Student: The target is a RidA family protein from Actinomycetes.

Target sequence: MIQSISGQTAMSKEGKHEHNGDVAAQLALSIDNIEAVLAEAGMSLSNLVRLNVYTTDVDLLFQHHGVLAGRLGAAGVSPTTTMLGVMRLAIPGQMVELEGTAVA

Starting binder: SLPRKVKLELWDGKFKIRFDLPDGEVKSEEELEALAKKLRRKALKYGFKGWAIYDENGNVLLSEEDVQEEESR

All structures and binding effects here come from computation rather than measurement. What does L2F+K38E+G47N do?

Tutor: It gives a predicted gain, and the new parent sequence. The starting binder has no reliable placement on the target. Now Asn47, in a binder loop, grazes target His65, while Phe2 and Glu38 make no lasting contact. The three arrive together, so none can take the credit.

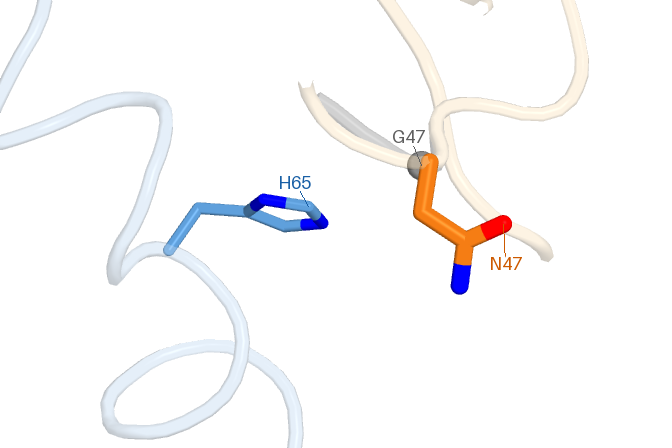
G47N beside target His65, with the old side chain gray, the new one orange and the target blue. Dashes in these pictures mark polar contacts in a single prediction; the discussion ignores those that don't recur across predictions.

Student: What about K14Y+F48Q?

Tutor: That is a large predicted loss, with no dependable binding position left. In the parent, Lys14 only brushes target Ser78, but Phe48 rests against target Phe62 and His65. Trading that aromatic ring for a polar amide is the likelier cause, though this round cannot separate the changes.

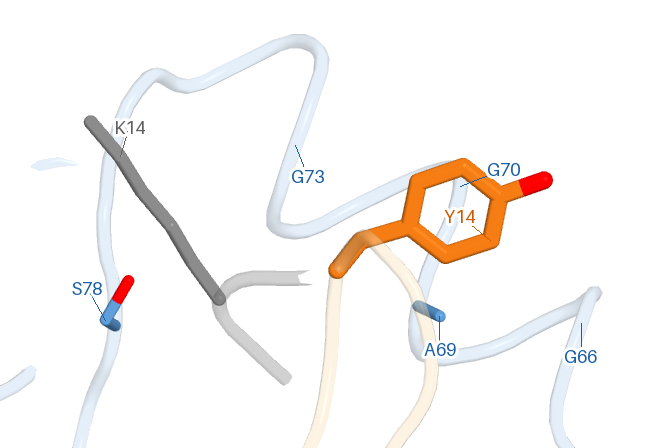
K14Y laid onto the parent's pose, with target Gly66, Ala69, Gly70, Gly73 and Ser78.

Student: And F19Y?

Tutor: This is expected to be a stronger binder, and it is carried forward. Phe19, on the binder's second strand, lies against target Phe62. Tyrosine keeps that contact and also reaches target Met83, so the slightly longer side chain may cover more of this hydrophobic patch.

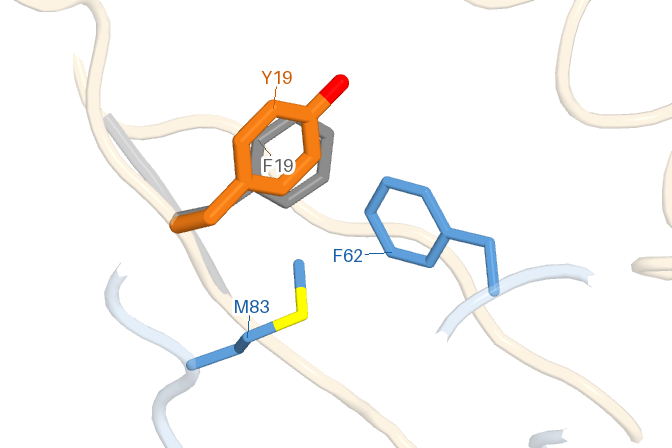
F19Y with target Phe62 and Met83.

Student: How does P22E+K27L+L44K fare?

Tutor: The result is a predicted loss. None of these positions holds a steady target contact before or after, yet the binder shifts. Its Asp12 loses a hydrogen bond to target His65, and its Ile17 leaves target Thr81 and Met83. The effect seems indirect.

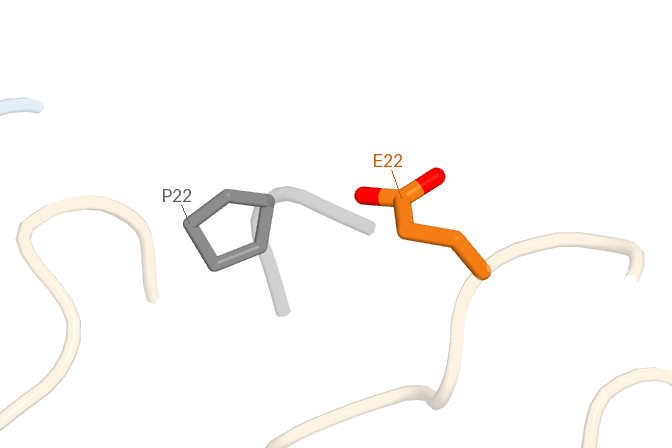
P22E, with the old binder laid onto the new pose.

Student: What happens with K27L alone?

Tutor: A much weaker binder is expected, one that cannot be placed reliably. Lys27 sits in a binder loop with no stable hold on the target, so contacts don't explain this. Perhaps the loop needs a polar residue there.

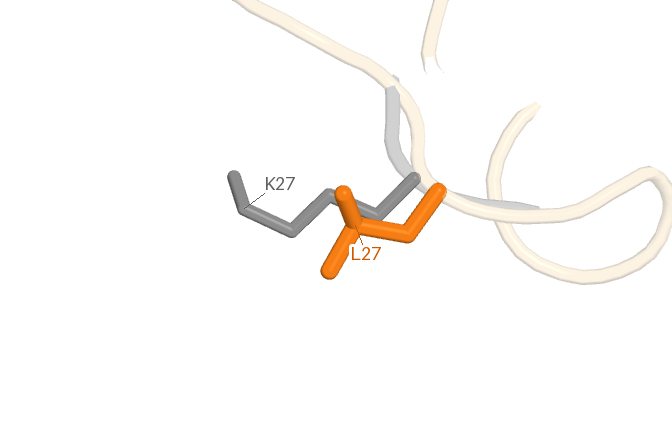
K27L laid onto the parent's pose.

Student: What does K16A do?

Tutor: It brings a predicted loss. Lys16, on the binder's second strand, just skims target Thr81. Alanine loses that touch and the binder sits differently, though so faint a contact hardly explains the rearrangement.

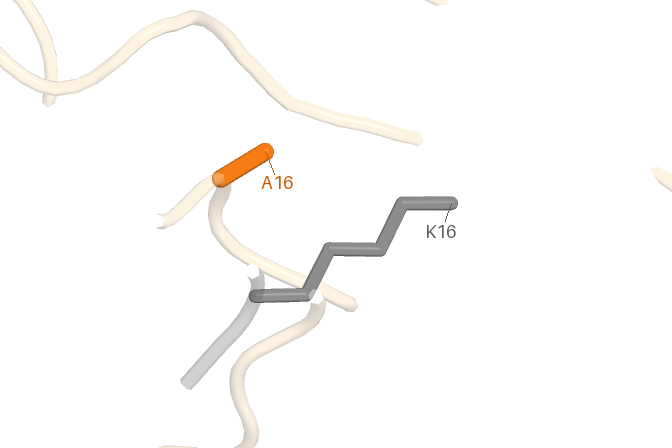
Close-up of K16A.

Student: And P22E by itself?

Tutor: Predicted binding is essentially unchanged, so the parent stays. Neither proline nor glutamate engages the target from this loop, which appears to tolerate the charge.

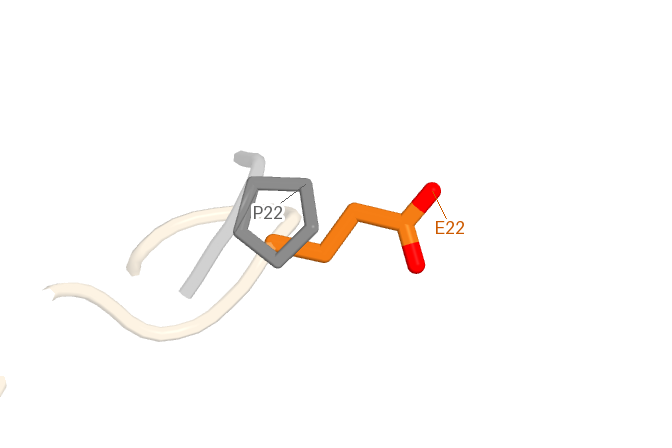
Close-up of P22E.

Student: What about L62R?

Tutor: The predicted loss is large, and the binder no longer has a convincing pose. Its Leu62, on the fourth strand, has no steady target contact to lose, so the interface offers no explanation.

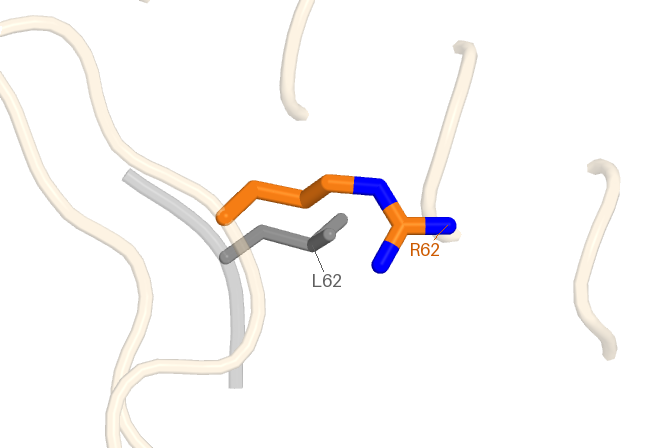
Close-up of L62R.

Student: And W11R+L62R?

Tutor: Together they give a predicted gain, and both enter the parent sequence. Neither position contacts the target steadily, before or after. Since L62R fares badly alone, replacing Trp11 on the binder's first strand evidently alters its effect. The contacts don't show how, and W11R is untested alone.

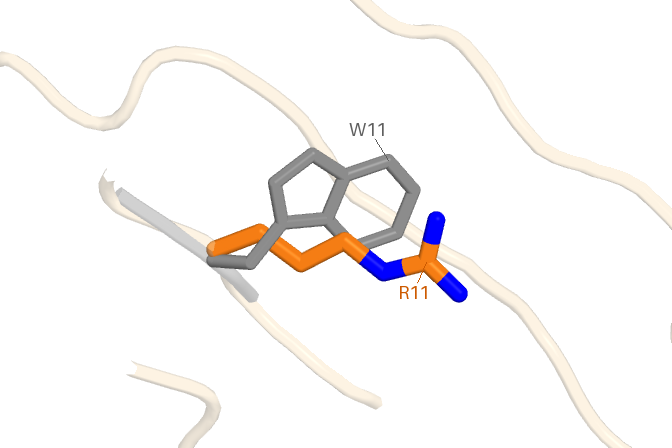
Close-up of W11R.

Student: What comes of L10T+I17F?

Tutor: It is expected to be a far weaker binder, with no trustworthy placement. The parent's Leu10 presses on target Phe62, and its Ile17 on target Thr81 and Met83. Threonine is smaller and more polar than leucine, while phenylalanine may crowd the space isoleucine fills. Either or both could be responsible.

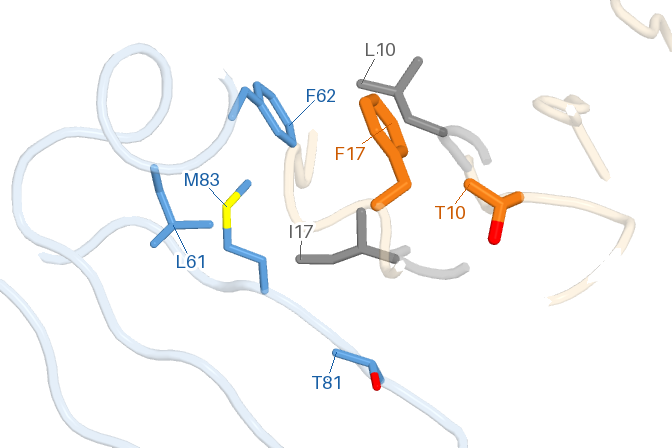
L10T+I17F laid onto the parent's pose, with target Leu61, Phe62, Thr81 and Met83.

Student: How about K16A+Y19L?

Tutor: This pair is a predicted gain and becomes the parent. Ala16 gives up the faint touch on target Thr81, and Leu19 lacks tyrosine's contacts with target Phe62 and Met83. The binder shifts, taking its Leu10 off target Phe62 and its Asp12 away from target His65.

In exchange, the binder's Phe2 meets target Phe62, its Lys5 lies against target Thr82, and its Arg4 forms a backbone-to-backbone hydrogen bond with target Gly85. The benefit probably comes from this new seating along the target's strand, rather than from the changed side chains touching anything.

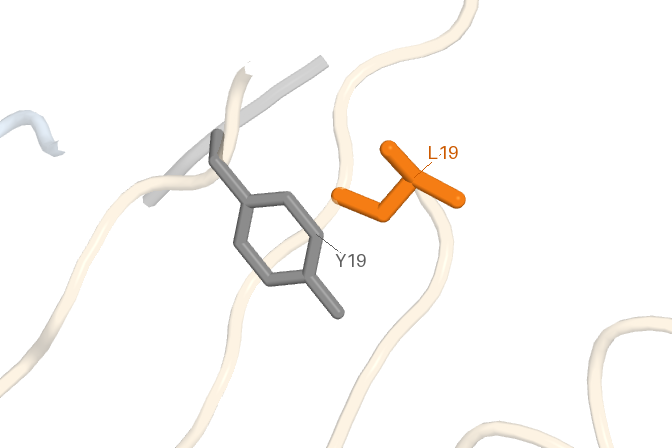
Y19L, with the old binder laid onto the new pose.

Student: What does P22E+K27L do to this parent?

Tutor: It causes a large predicted loss, leaving the pose uncertain. Neither loop residue has a lasting target contact in the parent. The earlier single changes point toward K27L, though on a different parent.

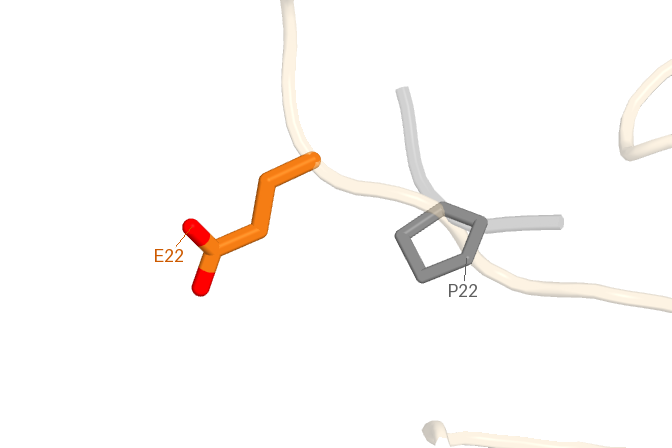
P22E laid onto the parent's pose.

Student: And P22E+K27L+L44K on this parent?

Tutor: Again a much weaker binder is expected, without a credible pose. Leu44, in the binder's first helix, also has no steady target contact, and lysine there does not rescue the pair. Every variant carrying Leu27 has done worse than its parent.

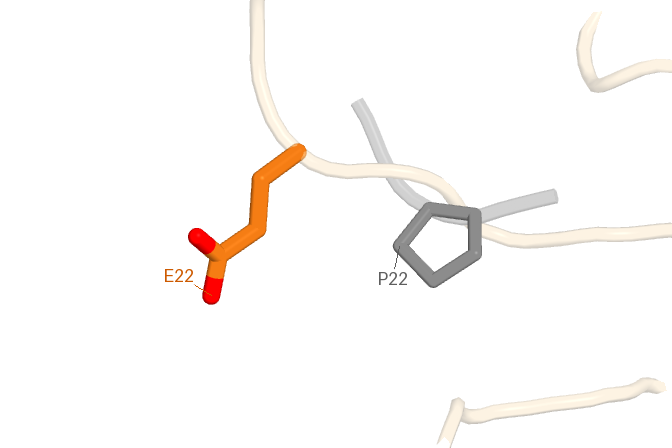
P22E in the triple variant, laid onto the parent's pose.

Student: What about F48Q alone?

Tutor: That is a large predicted loss, and no reliable placement remains. The binder's Phe48 nestles against target Phe62 and His65, and this round isolates its importance. Glutamine probably cannot replace the broad, nonpolar face it offers those two rings.

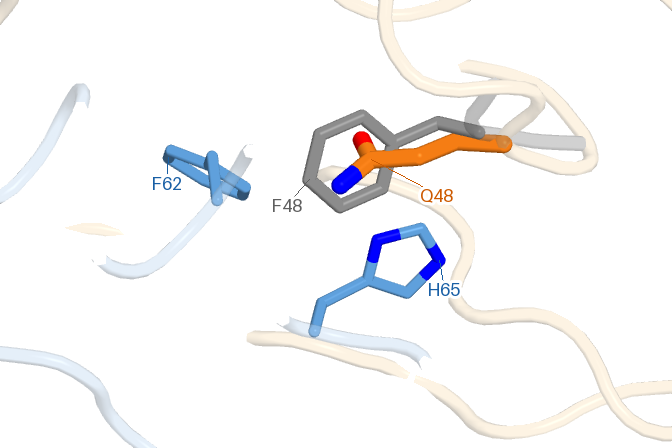
F48Q with target Phe62 and His65.

Student: How does F2Y+Y46H turn out?

Tutor: It is expected to bind far more weakly. The binder's Phe2 lies on target Phe62, whereas Tyr2 merely grazes target Asp59. Tyr46, in the binder's first helix, covers target Asp59, Phe62 and Gln63. His46 keeps the latter two and a backbone hydrogen bond to target His65, but loses Asp59. The added hydroxyl at position 2 may suit a hydrophobic site poorly, and the smaller ring at 46 covers less, but their shares are unknown.

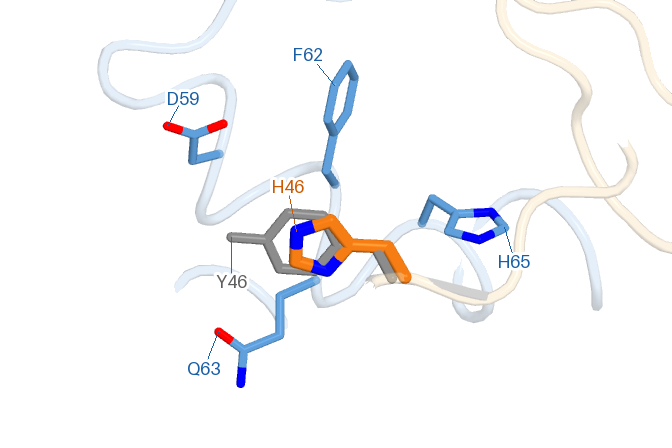
Y46H with target Asp59, Phe62, Gln63 and His65.

Student: And L19Y+P22E+L44K?

Tutor: Here there is a predicted gain, and all three are kept. None contacts the target steadily before or after, so Tyr19 does not recover its earlier role. Elsewhere, the binder's Phe2 adds a contact with target Val58, which may help, but no single change can be credited.

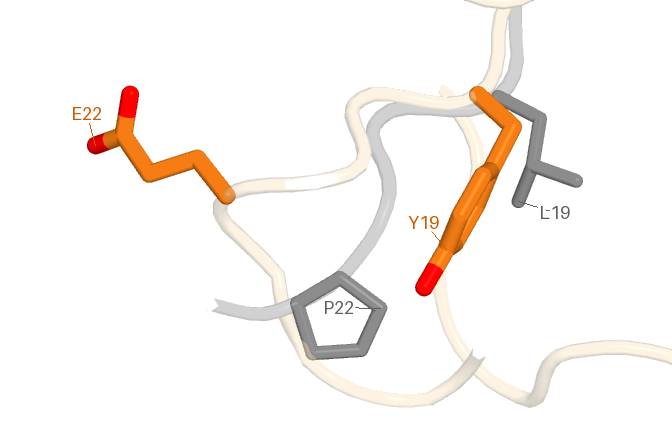
Close-up of L19Y and P22E.

Student: What does L8G do?

Tutor: It produces a large predicted loss, with no settled pose. Leu8, on the binder's first strand, forms a backbone hydrogen bond with target Thr81 and rests its side chain on target Thr81 and Met83. Glycine removes that side chain, and its flexibility probably loosens the strand pairing too.

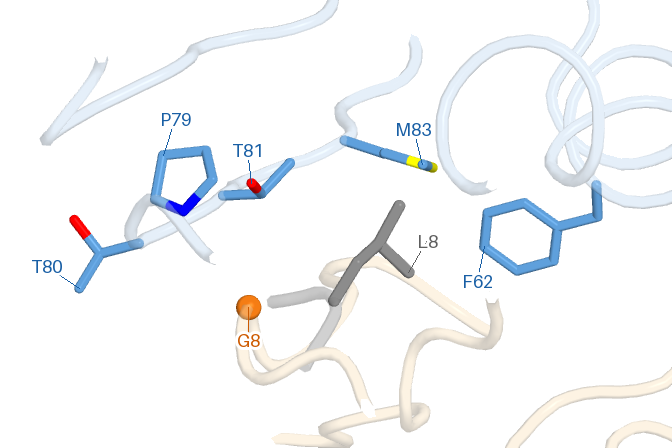
L8G with target Phe62, Pro79, Thr80, Thr81 and Met83.

Student: Which design is best overall?

Tutor: The parent from round 16, which is expected to be a far stronger binder than the start and has a confidently modelled interface. It carries L2F+W11R+K16A+F19Y+P22E+K38E+L44K+G47N+L62R.

Final binder: SFPRKVKLELRDGKFAIRYDLEDGEVKSEEELEALAKELRRKAKKYNFKGWAIYDENGNVLRSEEDVQEEESR

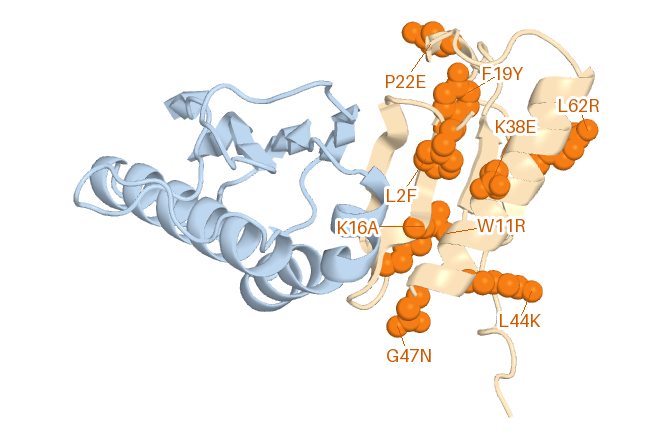
The final complex, with the target pale blue, the binder pale orange and side chains that differ from the start as orange spheres.

Student: What does this target want from a binder?

Tutor: The predictions favor a strand paired with the target's own. Binder Arg4, Val6 and Leu8 make backbone hydrogen bonds to target Gly85, Met83 and Thr81, respectively. Val6 and Leu8 also put hydrophobic side chains on target Met83, while binder Lys5 lies along target Thr82 and Leu84.

They also favor nonpolar and aromatic cover for the target's helical face. Binder Phe2, Val6, Ile17, Tyr46 and Phe48 surround target Phe62, and binder Leu10 and Phe15 reach target Ala69 and Leu72. Polar contacts complete the site: binder Lys42 forms a salt bridge with target Asp59, and binder Tyr46 and Asn47 make hydrogen bonds involving backbone with target His65. Many of these roles are seen in the model without being tested singly.

The predictions disfavor glycine at binder position 8, glutamine at 48 and leucine at 27, as well as L10T+I17F and F2Y+Y46H as pairs. Avoid judging a change apart from its context: K16A and L62R are each a predicted loss alone, yet both belong to the best design.